Biochemist: The target is a hydrogenase maturation protease from Campylobacterales: MRVIIGYGNELRGEDAFGVDTIKKLQKLCLKNTKLISMHQLTPEIVLELLEADEIIFIDACYNEKNHYALACSLTEQNTSNLSHHISPKTIIHMLKSLYANEPKFFIYSMMSKNFDEIEDIKRYNECVDSVAEKLAPKVDKAIFG

The starting antibody Fv, numbered sequentially along each chain, is: VH: QVQLQESGPGLVKPSETLSLTCTVSGFSVSDNSMHWVRQAPGKGLEWLGVIGKSGGTLYNTPFTSRLTISVDTSKNQFSLKLSSVTAADTAVYYCARSANSVFDHWGQGTLVTVSS VL: EIVLTQSPDFQSVTPKEKVTITCRASQSVINYLHWYQQKPDQSPKLLIKHASTLESGIPSRFSGSGSGTDFTLTINSLEAEDAATYYCQQSFLYPLTFGQGTKLEIK

This is the structural model for those sequences.
């Protein structure tokens, strides 16, 4: 089973990116996929990941220079964000240490310099659509009437 | 309104199993992570373990071999079983609900005394 | 395991005064630090979540501050009903842990 977790504060502009991407994915009727939205990562989520063989994290990271750049990595973007939230790596380490589970994982991040508002809604939505398309194989997409 | 109520025997003999039930109202027990926390007389709070929304459990290290937390969604209850008890297990036992890893609602507590 | 150390263990304070209670974590818990009040013969009651967010229904004389390893609970203009034991709790890593408690008495 694949689990996709989008997290961020919906009241802080572009920090909503992870949550907005989950809203997009919910409309696609993906197979064998569990979708989770959260304000911030907490250790409690580990209890919901025990059946996962792949975990996808989606967030926004502060970056003044590369606004709207998209990244997919095994590491957190911008280490200064570690002081504000539990990291995806912390969650993955808990799964290993507490349950001997070692799922595959990836972190999809949008670089943002504006956590007060969505500065360019067209560009922001293109980022949402780009991540959603990468995570949604053609065969899994649904037609909405 | 959200309520949690512990129930079970107040006296347990050494080497036996302590069994407690928490009855929940105002929400479904399957909608939150549910915890057991205890407090020995005159001492601080000790987290025992949790059962998550999907039934996953995690126990504090000293209790991993003795503690079982389970849920009965049809009765809106969850329970604790602690085997091989000693006098050191004498405490007030609380059930608690968590929201984002914060204990926002607690039961009233029930005293369990381990004595011959 | 994350150890939370509160200071002081005990404090006797005159009504209307400001009270400060500290909690120090053995490693950073970011803002995953919460405060509870426990009156004699009662269950704990949530006061402050995530370092500084006041729980609904809690009087505004209570406030929390800090991040990382050093946290403070403040009671402005102490009232008689505030006599209780106060606990901090971290939710950053399992096992979840509590501070040893701070007992507050009113003179």
């Amino acid at each position: 089973m694949r689990v996709i977790i989008g997290y961020g504060n919906e009241l802080r502009g572009e920090d909503a990116f992870g949550v907005d991407t989950i809203k997009k994915l919910q409309k696609l009727c993906l197979k064998n996929t569990k979708l989770i939205s959260m304000h911030q990562l907490t250790p409690e989520i580990v209890l919901e990941l025990l059946e996962a063989d792949e975990i996808i994290f989606i967030d926004a990271c502060y970056n003044e220079k590369n606004h709207y750049a998209l990244a997919c990595s095994l590491t957190e973007q911008n280490t200064s964000n570690l002081s504000h939230h539990i990291s995806p790596k912390t969650i993955i380490h808990m799964l290993k240490s507490l349950y001997a589970n070692e799922p595959k994982f990836f972190i999809y991040s949008m670089m943002s310099k504006n956590f007060d508002e969505i500065e360019d809604i067209k560009r922001y939505n293109e980022c949402v659509d780009s991540v959603a398309e990468k995570l949604a194989p053609k065969v899994d997409k649904a037609i909405f009437g | 309104q959200v309520q949690l109520q512990e129930s079970g025997p107040g006296l347990v003999k050494p080497s036996e199993t302590l069994s407690l039930t928490c009855t929940v109202s105002g929400f479904s027990v399957s909608d939150n992570s549910m915890h057991w926390v205890r407090q020995a007389p005159g001492k601080g709070l000790e987290w025992l373990g949790v059962i998550g929304k999907s039934g996953g459990t995690l126990y504090n290290t000293p209790f991993t071999s003795r503690l079982t937390i389970s849920v009965d969604t049809s009765k809106n209850q969850f329970s604790l079983k602690l085997s091989s008890v000693t006098a050191a297990d004498t405490a007030v036992y609380y059930c608690a609900r968590s929201a984002n890893s914060v204990f926002d609602h607690w039961g009233q507590g029930t005293l369990v005394t381990v004595s011959s | 395991e994350i150890v939370l150390t509160q200071s002081p263990d005990f404090q006797s304070v005159t009504p209307k005064e400001k009270v400060t209670i500290t909690c120090r974590a053995s490693q950073s818990v970011i803002n995953y630090l919460h405060w509870y009040q426990q009156k004699p013969d009662q269950s704990p009651k949530l006061l402050i979540k995530h370092a500084s967010t006041l729980e609904s229904g809690i009087p505004s004389r209570f406030s929390g501050s800090g991040s990382g390893t050093d946290f403070t609970l403040t009671i402005n203009s102490l009232e008689a009903e505030d006599a209780a034991t106060y606990y901090c709790q971290q939710s950053f890593l399992y096992p979840l842990t509590f501070g040893q408690g701070t007992k507050l008495e009113i003179k």

Structural biologist: All structures and binding effects discussed here come from prediction, not measurement.

Biochemist: The first round makes heavy G52->F and N100->T. The glycine grazes target L47 and E48, the asparagine target T42 and E44. Does this variant bind more tightly than the start, our reference?

Structural biologist: No; predicted binding is far weaker, and no reliable complex emerges. The phenylalanine may not fit where glycine sits, but either substitution could be responsible.

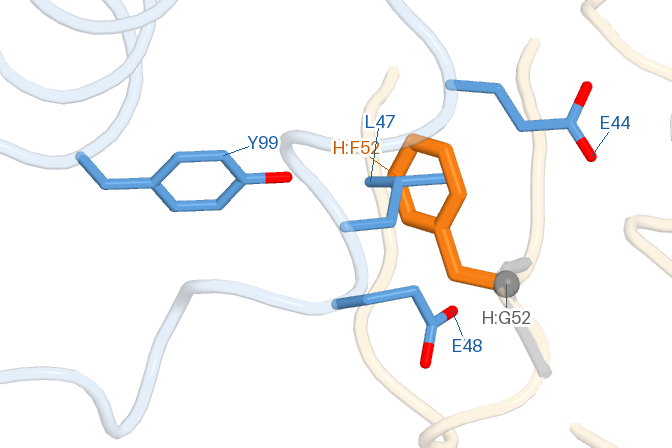
Heavy G52->F is overlaid on the earlier pose, old residue gray and new orange, with target E44, L47, E48 and Y99 blue. Each close-up shows one of several predicted models, with close polar atoms joined by dashes; only those that persist from model to model count as bonds in the text.

Biochemist: Heavy S101 hydrogen-bonds through its backbone to target E44, and light Y94 rests against target P43 and L98. Do heavy S101->Y and light Y94->L strengthen, weaken or preserve binding?

Structural biologist: They weaken it greatly, by this estimate. The pose is uncertain, so crowding near target E44 and lost aromatic packing are only possibilities.

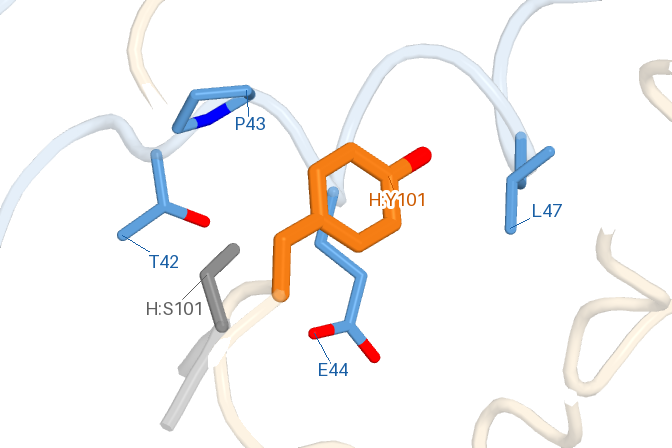
Heavy S101->Y is shown with target T42, P43, E44 and L47.

Biochemist: Heavy S33 touches and hydrogen-bonds to target E44. Is heavy S33->G worth making, with heavy G52->A and S101->L?

Structural biologist: Probably not; binding is predicted to fall steeply, with no dependable pose. Heavy 52 and 101 have both grown again, suggesting limited room.

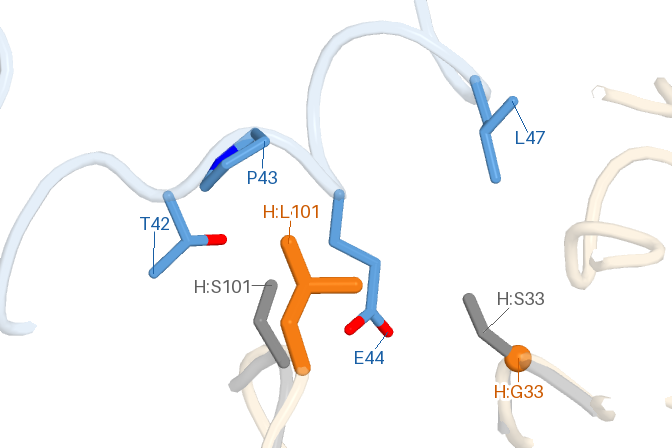
Heavy S101->L and S33->G are overlaid on the earlier pose near target E44 and L47.

Biochemist: Heavy S54 hydrogen-bonds to target E48, and light I30 contacts target H84 and H85. Light Y32 lies against target Q40, T42, H85 and I86, hydrogen-bonding to the L41 and I86 backbone. Does heavy S54->K with light I30->L and Y32->F impair binding?

Structural biologist: Yes, severely in the prediction, which cannot place the antibody reliably. Removing the hydrogen-bonding hydroxyls may contribute.

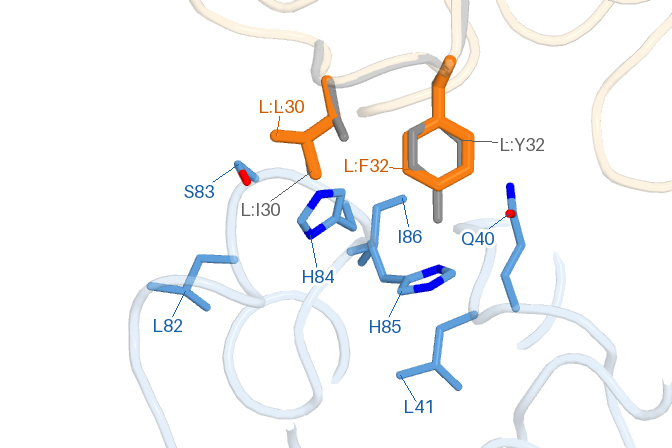
Light Y32->F and I30->L are overlaid on the earlier pose near target L41, H84, H85 and I86.

Biochemist: Heavy L58 contacts target L98, and light F92 target I86. Do heavy S33->A, heavy L58->V and light F92->L give tighter binding?

Structural biologist: No, predicted binding is essentially unchanged, so the reference stays. The alanine touches target E44 without a hydrogen bond, the leucine keeps target I86, and the valine reaches target L47, L98 and Y99. That broader hydrophobic contact may offset the missing bond and packing lost elsewhere.

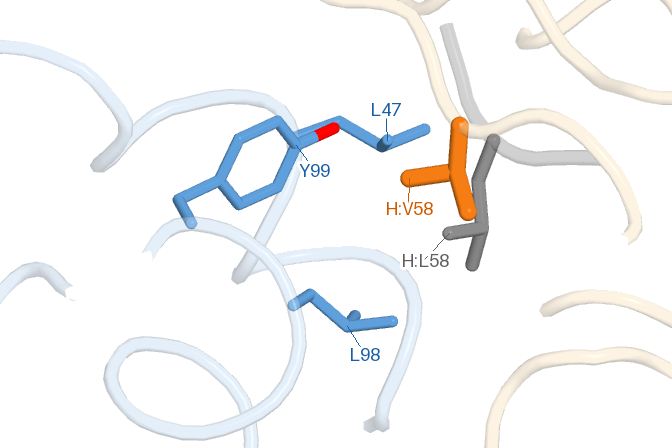
Heavy L58->V is shown with target L47, L98 and Y99.

Biochemist: Heavy S98 hydrogen-bonds to target E44, and light L93 leans on target M94. What is your estimate for heavy S54->G, heavy S98->I and light L93->D?

Structural biologist: Much weaker predicted binding. Both serines' hydrogen bonds vanish, and the aspartate only brushes target P43 and M94, a nonpolar patch that probably disfavors charge. Heavy K53 trades its backbone bond to target E48 for a salt bridge, apparently insufficient compensation.

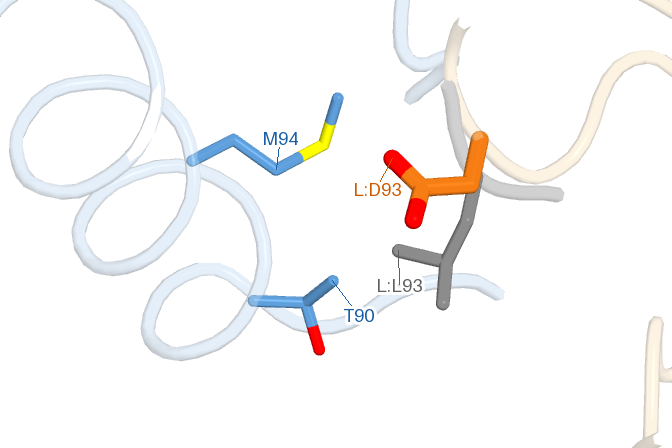
Light L93->D is shown with target T90 and M94.

Biochemist: Heavy G56 skims target L47 and L50. Is heavy G56->F worthwhile, alongside light Y32->R?

Structural biologist: Probably not; a large loss is predicted, without a credible pose. Added bulk at the glycine or loss of the tyrosine ring could explain it.

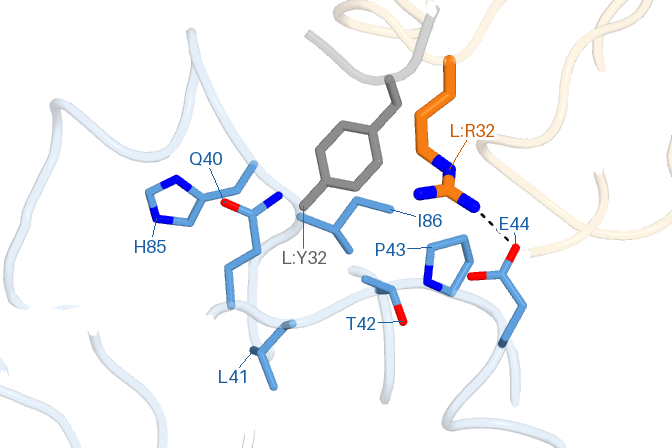
Light Y32->R is shown with target L41, T42, H85 and I86.

Biochemist: Returning to the contacts with target E48, I86, P43 and L98, does heavy S54->A with light F92->L and Y94->L impair binding?

Structural biologist: Yes, modelled binding is impaired. Light L92 holds target I86, while light L94 keeps target P43 but loses L98. Heavy 53 and 54 lose their hydrogen bonds to target E48, and heavy S33 its bond to target E44, probably leaving those carboxylates poorly satisfied.

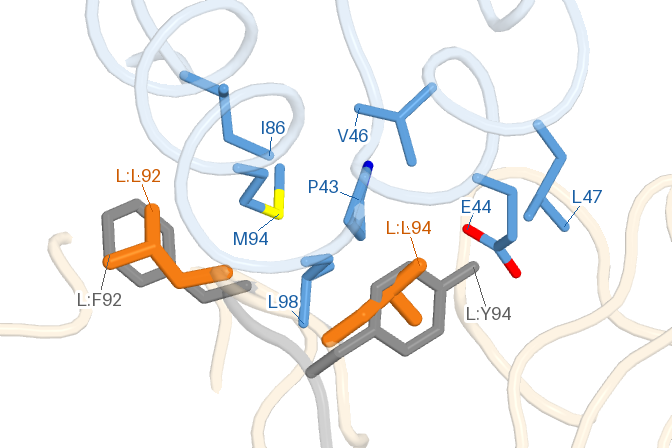
Light Y94->L and F92->L are shown with target P43, I86 and L98.

Biochemist: This round makes heavy S33->Y and L58->I, where the old residues meet target E44 and L98 respectively. Is binding tighter than the reference's?

Structural biologist: Yes, it is predicted to be tighter, and this becomes the reference. The tyrosine lies across target E44 and L47 and hydrogen-bonds to E48; the isoleucine contacts target L47, L98 and Y99. Both plausibly help by covering more surface, though their contributions cannot be separated.

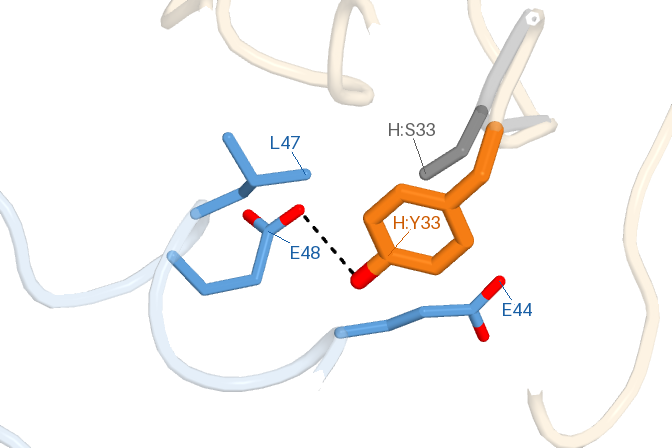
Heavy S33->Y is shown with target E44, L47 and E48.

Biochemist: Light Y32 now contacts target P43, H85 and I86, and light Y94 target P43, E44 and L98. Heavy S98 still bonds to target E44. Does heavy S98->K with light Y32->M and Y94->K strengthen, weaken or preserve binding?

Structural biologist: It weakens it sharply, by this estimate, leaving no trustworthy pose. Lysines near a glutamate look attractive, but probably cannot replace aromatic packing and a compact hydrogen bond.

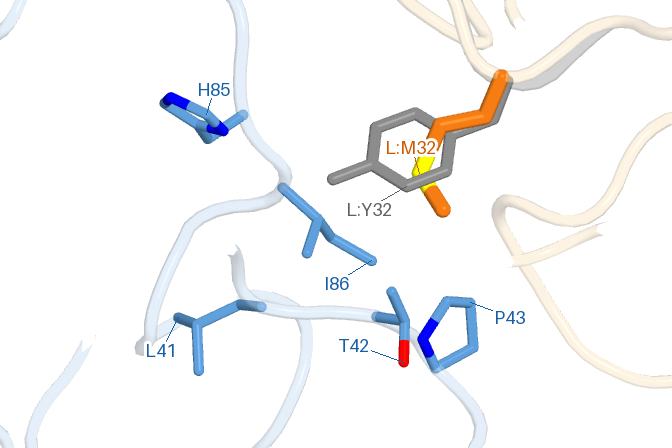
Light Y32->M is overlaid on the earlier pose near target P43, H85 and I86.

Biochemist: Heavy G52 brushes target L47, while heavy S101 touches and bonds to target E44. Are heavy G52->K, heavy S101->D and light Y94->L worth it?

Structural biologist: Probably not; expected binding drops steeply, and the placement is unresolved. Aspartate might repel target E44, although the other positions are also suspect.

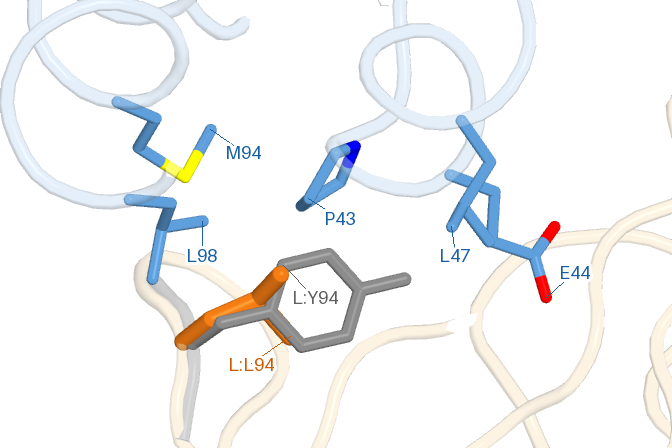
Light Y94->L is overlaid on the earlier pose near target P43, E44 and L98.

Biochemist: Do heavy S101->I and light Y94->V, both replacing neighbors of target E44, impair binding?

Structural biologist: Yes, badly in the prediction, with no convincing complex. As in the second round, enlarging the serine while removing the ring may spoil the fit.

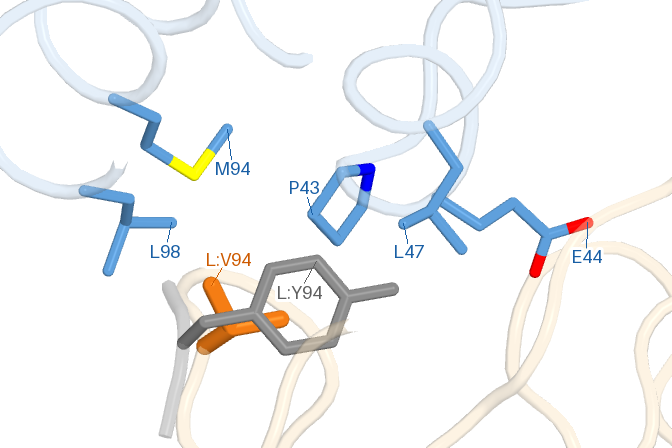
Light Y94->V is shown with target P43, E44 and L98.

Biochemist: Heavy S101->R, light F92->V and light L93->W replace contacts with target E44, I86 and M94 respectively. Does that tighten binding?

Structural biologist: No; computed binding is far weaker, with no settled pose. Variants with either charge at heavy 101 fare poorly, hinting at a size limit, though other substitutions always accompany them.

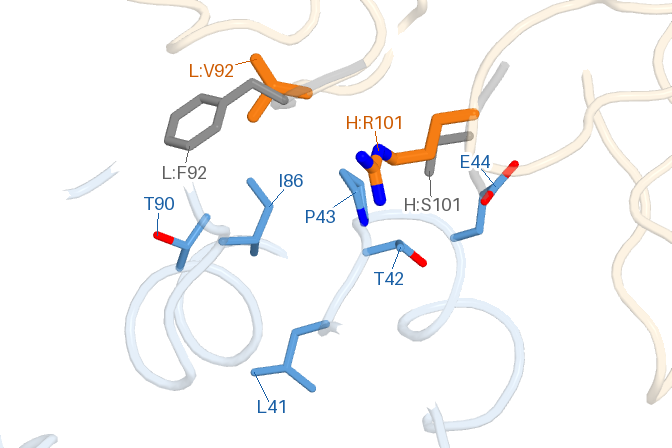
Heavy S101->R and light F92->V are shown with target E44, I86 and T90.

Biochemist: Heavy Y33 spans target E44, L47 and E48, heavy M34 has no lasting target contact, and light F92 meets target I86. Your estimate for heavy Y33->A, heavy M34->R and light F92->Y?

Structural biologist: Binding is preserved, by this estimate, and the reference stays. The alanine retains only target E44, the arginine makes no stable contact, and the new tyrosine keeps target I86. The contacts don't explain why losing heavy Y33 is tolerated.

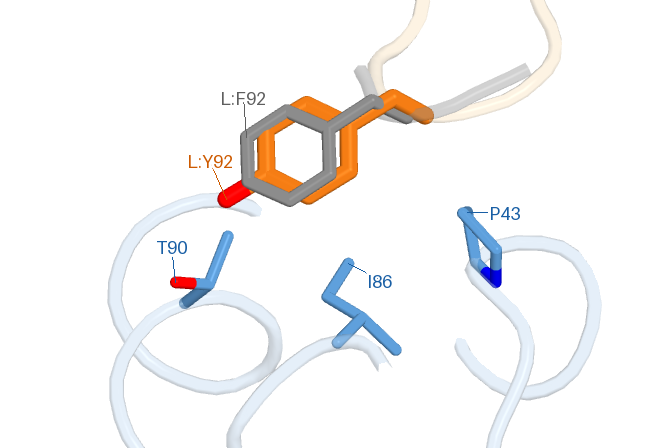
Light F92->Y is shown with target P43, I86 and T90.

Biochemist: Heavy F103 and light L96 lack persistent target contacts, whereas light Y32 still bonds to the backbone of target L41 and I86. Is heavy F103->I with light Y32->W and L96->N worth it?

Structural biologist: Probably, yes. A gain is predicted, and all three join the reference. Tryptophan covers target T42, P43 and I86 without those bonds. Heavy S54 gains hydrogen bonds to target K34 and E48, although heavy T57 loses its bond to target Y99 and some packing disappears. The larger ring may suit this patch, or the other substitutions may reposition the loops.

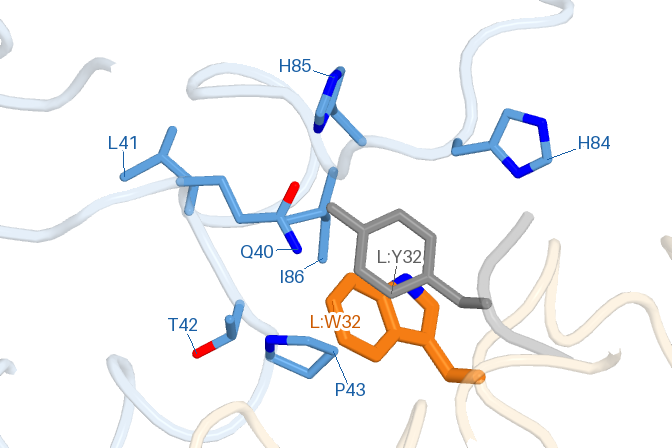
Light Y32->W is shown with target T42, P43 and I86.

Biochemist: Light L93 contacts target M94, and light Y94 now sits against target E44, V46, L47 and Y99. Do light L93->I and Y94->F impair binding?

Structural biologist: No, they improve predicted binding, and both are kept. The isoleucine shifts to target L98. The phenylalanine retains the tyrosine's contacts and adds a backbone hydrogen bond to target Y99, suggesting that this largely hydrophobic site needs the ring more than the hydroxyl.

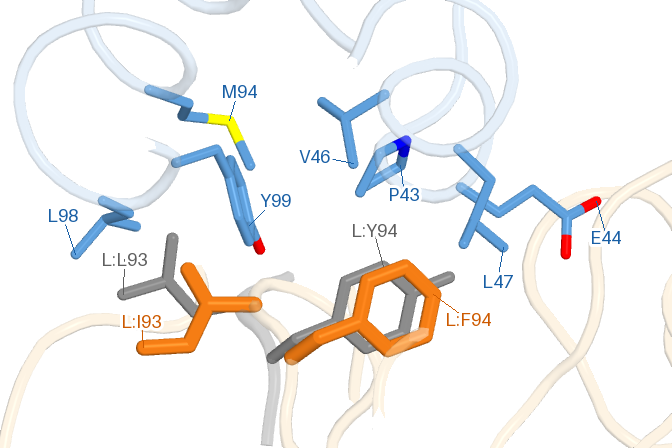
Light Y94->F and L93->I are shown with target V46, L47, L98 and Y99.

Biochemist: Which design is best overall?

Structural biologist: The one carrying heavy S33->Y, L58->I and F103->I with light Y32->W, L93->I, Y94->F and L96->N, predicted to bind far better than the start: VH: QVQLQESGPGLVKPSETLSLTCTVSGFSVSDNYMHWVRQAPGKGLEWLGVIGKSGGTIYNTPFTSRLTISVDTSKNQFSLKLSSVTAADTAVYYCARSANSVIDHWGQGTLVTVSS VL: EIVLTQSPDFQSVTPKEKVTITCRASQSVINWLHWYQQKPDQSPKLLIKHASTLESGIPSRFSGSGSGTDFTLTINSLEAEDAATYYCQQSFIFPNTFGQGTKLEIK

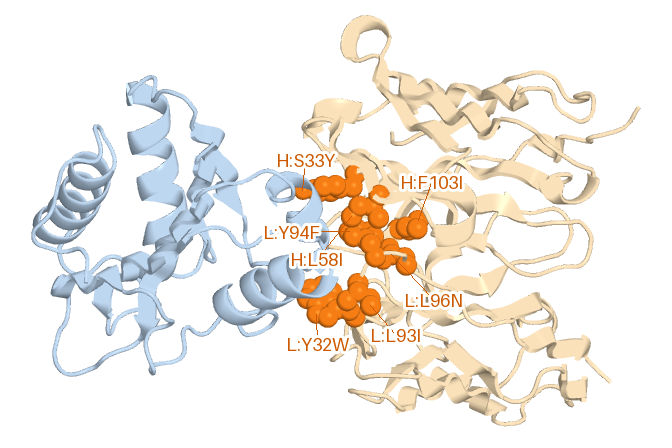
The final complex shows the target pale blue, the binder pale orange and side chains differing from the start as orange spheres.

Biochemist: What does this target want from a binder?

Structural biologist: The predictions favor hydrogen bonds to its glutamates, surrounded by hydrophobic packing. Compact, polar heavy S98, N100 and S101 engage target E44, while heavy Y33, K53 and S54 engage target E48, often through backbone atoms.

For packing, they favor aromatic rings at light 32, over target P43 and I86, and light 94, against target V46, L47 and Y99. Branched hydrophobic residues suit heavy 50 and 58, beside target L47, and light 93, beside target L98. Heavy 33 and light 92 appear more permissive.

They disfavor enlarging heavy G52 or S101, replacing heavy S54 or S98, and removing the ring at light 32 or 94. Because every round combines substitutions, each single-position preference remains an inference.